Antibody substitutions against a DUF4258 protein

The target was a DUF4258 domain-containing protein from Propionibacteriaceae, possibly one domain of it, and the binder was an antibody Fv.

Target sequence: MKLKLTQAARKHRIGAARIAHVVSTSQPTVGVRPSGEPEYYWIGGDDRGLELEIVGVLVQTDGEPTMLIIHAMPTALRRK

Starting Fv: VH: QVQLKESGPGLVAPSQSLSITCTVSGFSLTSYGVNWVRQPPGKGLEWLGMINKKGEKYYNSALKSRLSISKDNSKSQVFLKMNSLHTDDTARYYCARILNNQLYYWGQGTTLTVSS VL: DIQMTQSPASLSASVGETVTITCRASGNIDARLAWYQQKQGKSPQLLVYYAEVLADGVPSRFSGSGSGTQYSLKINSLQPEDFGSYYCQHFYGTPYTFGGGTKLEIK

A model of the two together, with the target as the first chain:
């Protein structure tokens, strides 16, 4: 499974290694969109111990399944 | 190979009802939903609604009272019905299948003219 | 319902030029936006999804960008086959509203 970050996922300047750590060490919650397609939600600590929230979607790129990360943010920035 | 093909009556009088069929192949309607989009001559695209793989239906808010979308999974067909037609409903009608939450596969469209 | 405001409505350009088309959403759509190309007499074709990801087979001279409510499609080094109409569409929640379209004409 490839991991790919969008520009939107880079908004808070969280590097790919930190995001990959959360995705590999946390279990996602699955939300189903009206289309019937799933989105994946992680809340978990990165390799520095900081809690991140991450949203991803499964897409096909060049015929290969890819987890496309569309949002990544420290949870400390919520509600502000 | 994924294909969608629309078929409909071509010409309908005002106040009557429209029924258009989208026949699909290369995928199952139990695995993917279908959207309906129309385009009046010389104008832009307008989303009409969708039916998802579970049979849940969503409609354009302005047209909701006149629209009905249904499907027959075993026949690989999706149906669009619109009541109380006006001349403003003259358009090309498309069905399209999602991939990655967007409309990747489109039919060729079928033209409806609403005229006396 | 989220409305999409697309601009410009029409644009004339020459082969080799770079053009940018914009869409503004009336509320945050969190990059849940697609761009379509429609050549005259043809069905729309997906170009970009999730604001910036190119659909399979789309040339790299196309690029999408944006977040929140502001999104753009950029076409570098226009080719003759790029002339036609372009539409954005959000898929944040139903209804999945389209922008009004941009007609790109050869100068």
């Amino acid at each position: 499974m490839k991991l790919k970050l969008t520009q939107a996922a880079r908004k808070h300047r969280i590097g790919a290694a930190r995001i990959a750590h959360v995705v590999s060490t946390s279990q996602p919650t699955v939300g189903v969109r009206p289309s019937g397609e799933p989105e994946y939600y992680w809340i978990g600590g990165d390799d520095r111990g900081l809690e991140l929230e991450i949203v991803g979607v499964l897409v096909q790129t060049d015929g290969e399944p890819t987890m496309l990360i569309i949002h990544a943010m420290p949870t400390a920035l919520r509600r502000k | 190979q994924v294909q969608l093909k629309e078929s409909g009556p071509g010409l309908v009088a005002p106040s009557q009802s429209l029924s258009i069929t989208c026949t699909v192949s290369g995928f199952s309607l139990t695995s993917y939903g279908v959207n309906w989009v129309r385009q009046p001559p010389g104008k832009g695209l307008e989303w009409l609604g969708m039916i998802n793989k579970k049979g849940e239906k969503y409609y354009n808010s302005a047209l909701k009272s006149r629209l009905s979308i249904s499907k027959d999974n075993s026949k690989s067909q999706v149906f669009l019905k619109m009541n109380s037609l006006h001349t403003d409903d003259t358009a090309r009608y498309y069905c399209a299948r999602i991939l990655n939450n967007q409309l990747y596969y489109w039919g060729q469209g079928t033209t409806l003219t609403v005229s006396s | 319902d989220i409305q999409m405001t697309q601009s410009p409505a029409s644009l004339s350009a020459s082969v080799g030029e770079t053009v940018t088309i914009t869409c503004r959403a009336s509320g945050n759509i969190d990059a849940r936006l697609a761009w379509y190309q429609q050549k005259q007499g043809k069905s729309p074709q997906l170009l970009v999804y999730y604001a910036e990801v190119l659909a399979d087979g789309v040339p790299s001279r196309f690029s999408g960008s944006g977040s929140g409510t502001q999104y753009s499609l950029k076409i570098n080094s226009l080719q003759p086959e790029d002339f036609g109409s372009y539409y954005c569409q959000h898929f944040y929640g139903t209804p999945y509203t389209f922008g009004g379209g941009t007609k790109l004409e050869i100068k």

The site included the target's Arg33–Glu39 stretch, strand residues Val57, Val59, Leu68 and Ile70, the Gln60–Asp62 loop, and Thr6–Ala8. Numbering is sequential along each chain. Binder residues carry VH or VL, and all others belong to the target.

All structures were modeled, and every statement about binding is a prediction from those models rather than a measurement. Each trial was compared with the parent, the best design up to that point.

Trial 1. VH I98Y with VL Y50Q+E52Q+F91Y was predicted to bind far more weakly. In the parent, VH Ile98 lay against Ser35 and Glu37, VL Tyr50 covered Val57, Leu68 and Ile70, and VL Glu52 hydrogen-bonded to the Gln7 backbone. The variant could not be placed reliably, so its contacts offered no explanation.

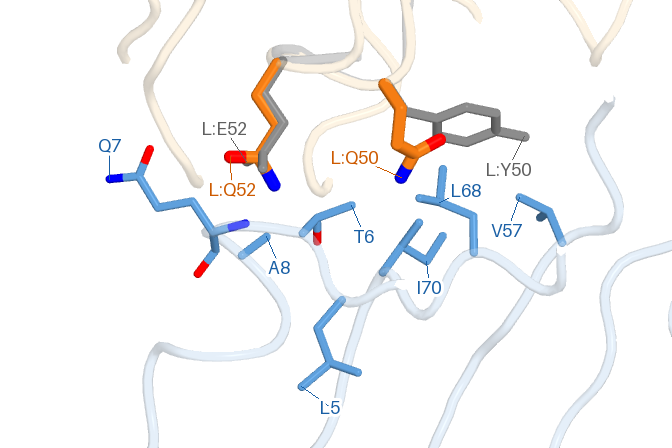
VL Y50Q+E52Q, laid onto the parent's pose near Gln7, Val57, Leu68 and Ile70, with old side chains gray, new ones orange and target residues blue. Dashes in these pictures mark polar contacts in a single prediction; the discussion ignores those that don't recur across predictions.

Trial 2. VL E52T+D56S also gave much weaker predicted binding. VL Thr52 only grazed Thr6 and Gln7 and lost the backbone hydrogen bond, perhaps because threonine was too short. VL Asp56 had made little contact, leaving position 52 the likelier cause, though it was not tested alone.

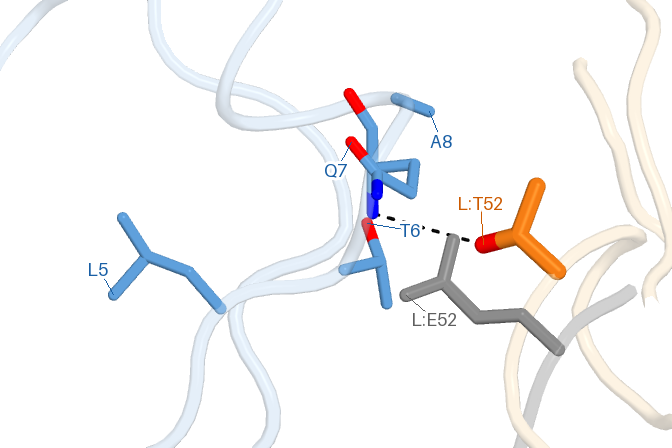
VL E52T beside Thr6 and Gln7.

Trial 3. VH I98L with VL R32Y+Y49N+Y50D weakened predicted binding sharply. The substitutions removed the VL Arg32 salt bridge to Glu39 and both tyrosines lying on the hydrophobic strand residues. Small polar groups would probably cover that patch poorly, but no dependable pose emerged to show it.

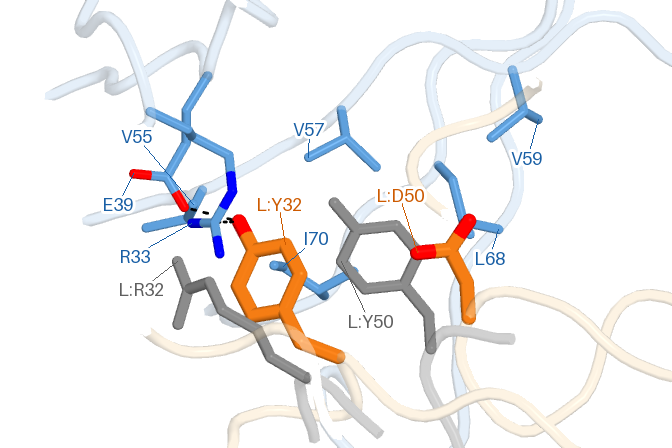
VL R32Y+Y50D with Arg33, Glu39, Val57, Leu68 and Ile70.

Trial 4. VL R32I+Y49L+E52N+Y96V was predicted to bind more weakly. VL Leu49 still rested on Val59, and VL Asn52 kept the Gln7 hydrogen bond while losing Thr6. VL Ile32 had no polar group for Glu39, and VL Val96 gave up light contact with Pro34 and Ser35. New contacts from VL Asp56 to Thr61 and Asp62 apparently did not compensate.

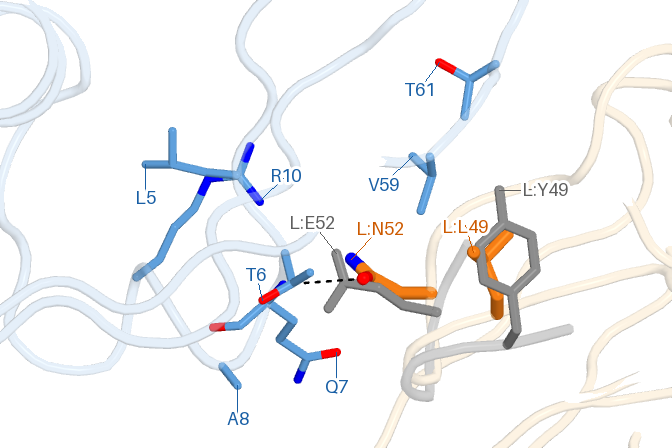
VL Y49L+E52N near Val59, Thr6 and Gln7.

Trial 5. For VH Y58R with VL R32K+Y49V+Y92K, the prediction was again weaker binding. The three replaced tyrosines had engaged Pro34, Val59 and the Arg33 backbone, and none of their successors held a steady contact. VL Lys32 kept a positive charge beside Arg33 without bridging to Glu39, plausibly a poor trade.

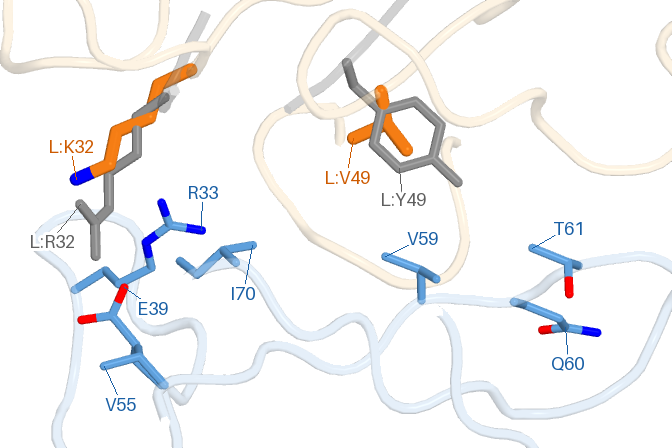
VL R32K+Y49V near Arg33, Glu39 and Val59.

Trial 6. VH N101S left predicted binding about the same, and the parent stayed. Serine lost the hydrogen bond to Ser35 but preserved the backbone bond to Glu37. The Ser35 bond thus seemed dispensable with a small polar replacement.

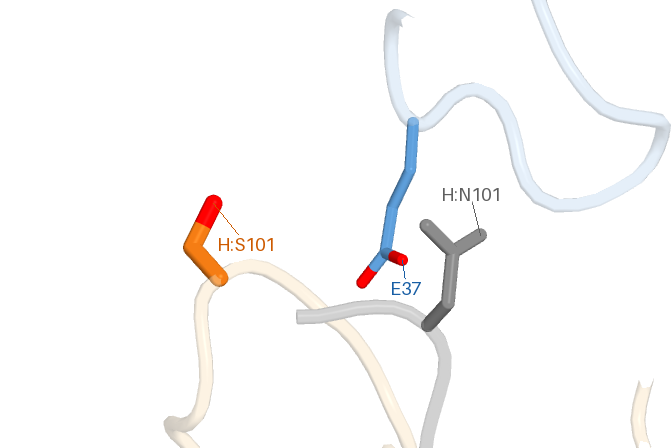
VH N101S beside Glu37, with the parent laid onto the new pose.

Trial 7. VL D56E made no appreciable difference to predicted binding and was not kept. Aspartate had merely brushed Gln60 and Asp62, and glutamate found no lasting contact, as expected of a peripheral position.

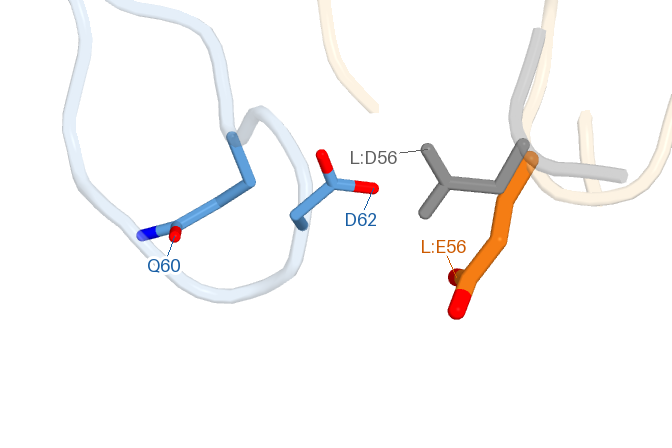
VL D56E near Gln60 and Asp62.

Trial 8. VH N101R with VL F91G+G93D+Y96N was predicted to bind much more weakly. VH Arg101 lost the bonds to Ser35 and Glu37, and the three VL positions lost their light contacts with Arg33–Ser35. The pose shifted, and VL Tyr50 left Val57. A long cation near Arg33 or the removal of two aromatic rings could have been responsible.

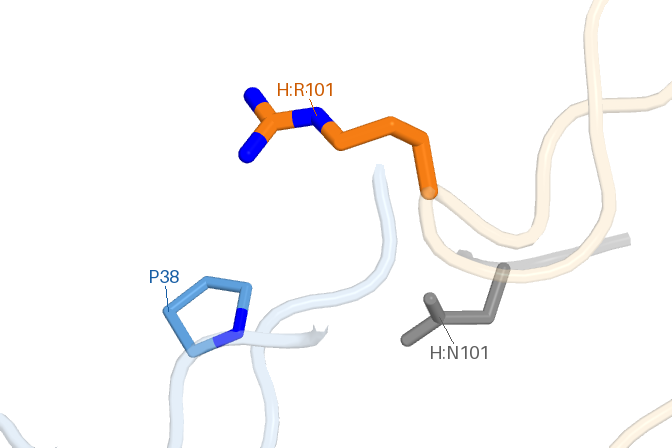
VH N101R near Pro38, with the parent laid onto the new pose.

Trial 9. VL D30G was predicted to bind more tightly and became the parent. Aspartate had made no steady contact and glycine scarcely reached Ile70, so contacts did not explain the gain. Glycine may have let the CDR-L1 loop settle more comfortably.

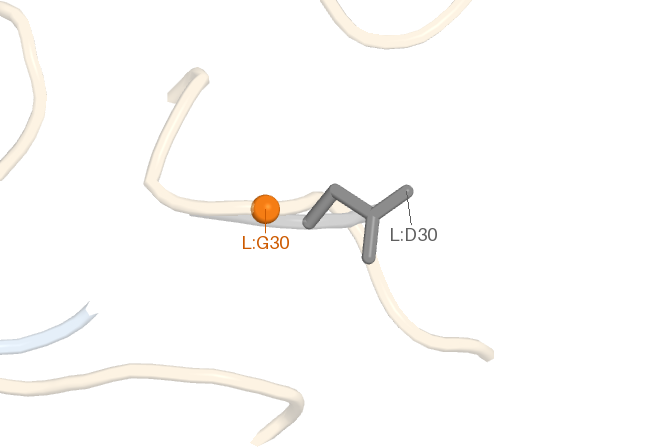
VL D30G, with no target residue close enough to be drawn.

Trial 10. With VL R32Y, predicted binding was essentially unchanged, and the parent stayed. Tyrosine replaced the Glu39 salt bridge with a hydrogen bond, removed the positive charge beside Arg33, and lay against Arg33 and Ile70. VL Ala31 gained contact with Ile70 as VL Tyr50 lost it. These exchanges seemed to balance.

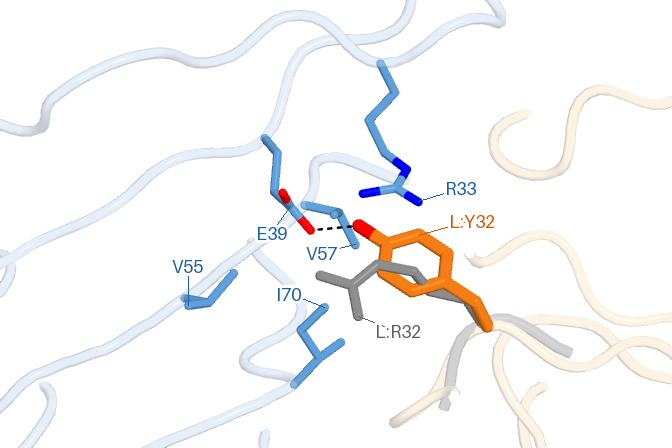
VL R32Y among Arg33, Glu39 and Ile70.

Trial 11. VH S31N+K54F with VL R32Y+F91N gave tighter predicted binding, and all four were carried forward. VH Phe54 settled on Gly36, where the absence of a side chain leaves room for a ring. VL Asn91 made a backbone hydrogen bond with Arg33, and VH Asn100 gained a bond to the Gln60 backbone. VL Tyr32 repeated its trial 10 contacts, while VH Asn31 made none. Since VL R32Y alone had been neutral, the gain probably needed at least one of the others.

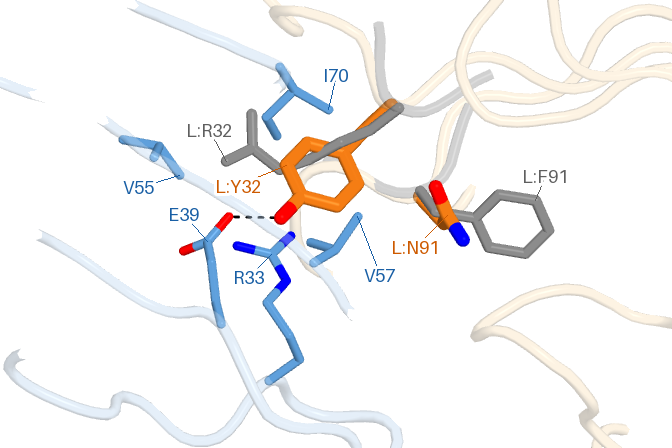
VL R32Y+F91N near Arg33, Glu39 and Ile70.

Trial 12. VH F54Q with VL E52M was predicted to bind far more weakly. The pair removed the ring on Gly36 and the carboxylate beside Gln7, whose hydrogen bonding methionine could hardly reproduce. No trustworthy pose was found, and the two effects could not be separated.

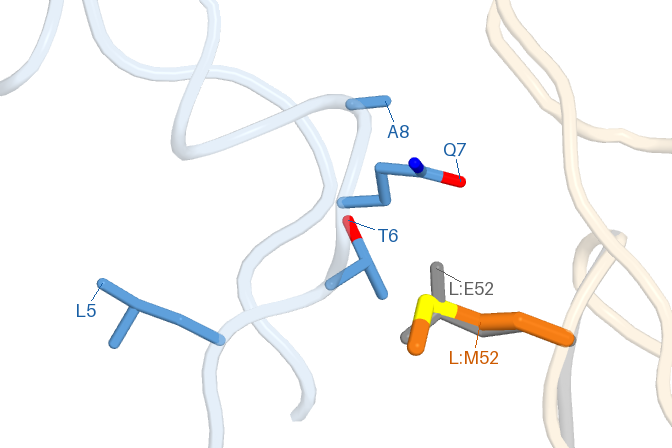
VL E52M, laid onto the parent's pose near Thr6 and Gln7.

Trial 13. VH N101L caused a large drop in predicted binding. Leucine pressed against Arg33 and Glu37 but could not hydrogen-bond to Ser35. Serine had lost that bond harmlessly in an earlier parent, so the likelier problem was a bulky nonpolar group between charged residues.

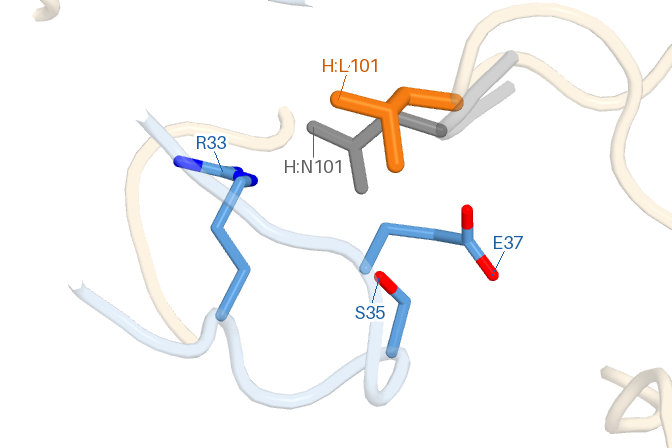
VH N101L among Arg33, Ser35 and Glu37.

Trial 14. VH N101D with VL A31V was predicted to bind more tightly and became the parent. VH Asp101 kept the Ser35 hydrogen bond and added a salt bridge to Arg33, while VH Lys53 gained one to Glu37. VL Val31 rested on Ile70, as alanine had. VL Gly66 and VL Ser67 lost contact with Gln7 and Ala8. The new charge pairs offered a plausible explanation, although neither substitution was isolated.

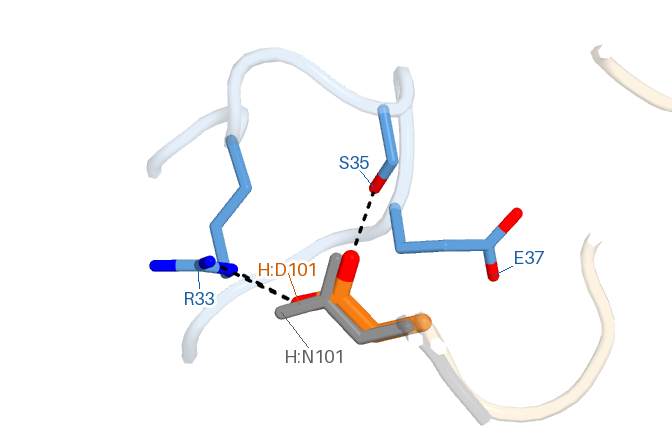
VH N101D among Arg33, Ser35 and Glu37.

Trial 15. Predicted binding fell steeply with VH N52T+N100D and VL Y32F+Y50S. VH Thr52 lost the hydrogen bond to the Pro34 backbone, whereas VH Asp100 retained the one to Gln60. VL Phe32 kept its packing but lacked the hydroxyl for Glu39, and VL Ser50 largely uncovered Val57, Val59 and Leu68. The VH Lys53 salt bridge also disappeared, so several losses probably added up.

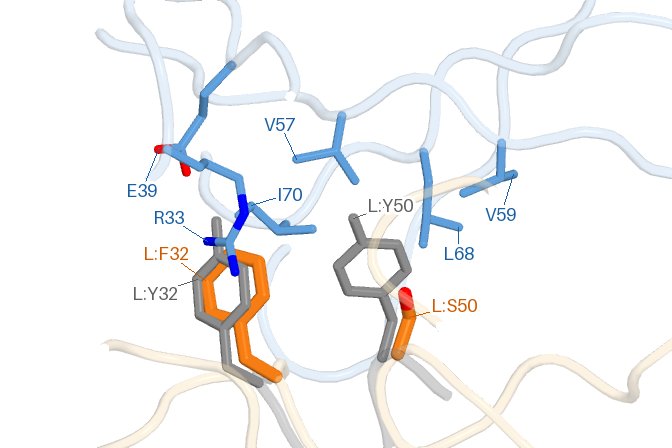
VL Y32F+Y50S with Arg33, Glu39, Val57, Val59 and Leu68.

Trial 16. VH K53R with VL V31T+Y32H+Y50T was predicted to bind much more weakly. VH Arg53 stayed on Gly36 but, despite its charge, did not bridge to Glu37. VL Thr31 and VL His32 only skimmed the target, and VL Thr50 reached Leu68 and Ile70 but neither valine. Smaller, more polar side chains apparently covered this surface less well.

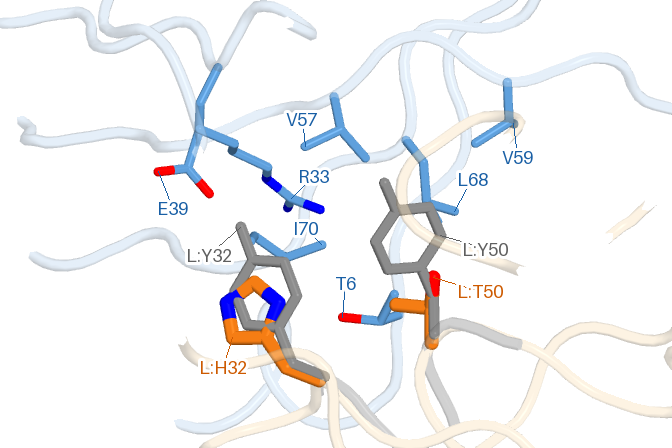
VL Y32H+Y50T with Arg33, Glu39, Val57, Val59, Leu68 and Ile70.

The best design came from trial 14 and carried VH S31N+K54F+N101D and VL D30G+A31V+R32Y+F91N. It had a confidently modeled interface and was predicted to bind far more tightly than the starting Fv.

Final Fv: VH: QVQLKESGPGLVAPSQSLSITCTVSGFSLTNYGVNWVRQPPGKGLEWLGMINKFGEKYYNSALKSRLSISKDNSKSQVFLKMNSLHTDDTARYYCARILNDQLYYWGQGTTLTVSS VL: DIQMTQSPASLSASVGETVTITCRASGNIGVYLAWYQQKQGKSPQLLVYYAEVLADGVPSRFSGSGSGTQYSLKINSLQPEDFGSYYCQHNYGTPYTFGGGTKLEIK

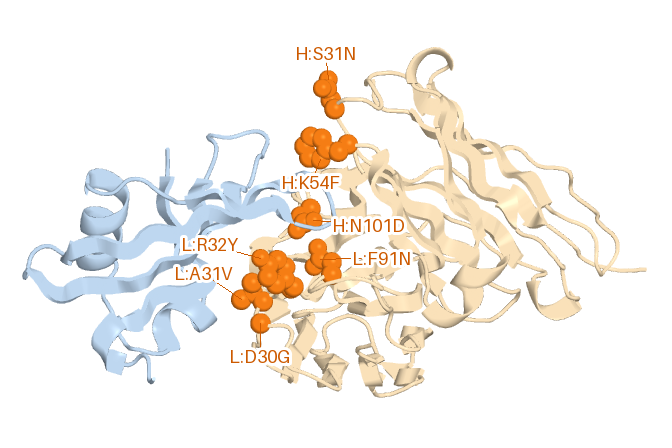
The final complex, with the target pale blue, the binder pale orange and side chains that differ from the start as orange spheres.

Around Arg33–Glu39, the predictions favored complementary charges: aspartate at VH 101 for Arg33 and lysine at VH 53 for Glu37. Rings lay on Pro34 and Gly36 from VH Tyr58 and VH Phe54, while VH Asn52 bonded to the Pro34 backbone. At VL 32, tyrosine and arginine both supplied a hydrogen-bond donor for Glu39.

Over Val57, Val59, Leu68 and Ile70, the favored design placed aromatic or nonpolar side chains, notably VL Tyr49, VL Tyr50 and VL Val31. Polar residues secured the edges, with VL Glu52 at the Gln7 backbone and VH Asn100 at the Gln60 backbone. Glycine was preferred to aspartate at VL 30.

The predictions argued against leucine at VH 101 and, less directly, against arginine there, smaller polar residues at VL 50, and threonine or methionine at VL 52. Most of these preferences came from combined substitutions and remained inferences.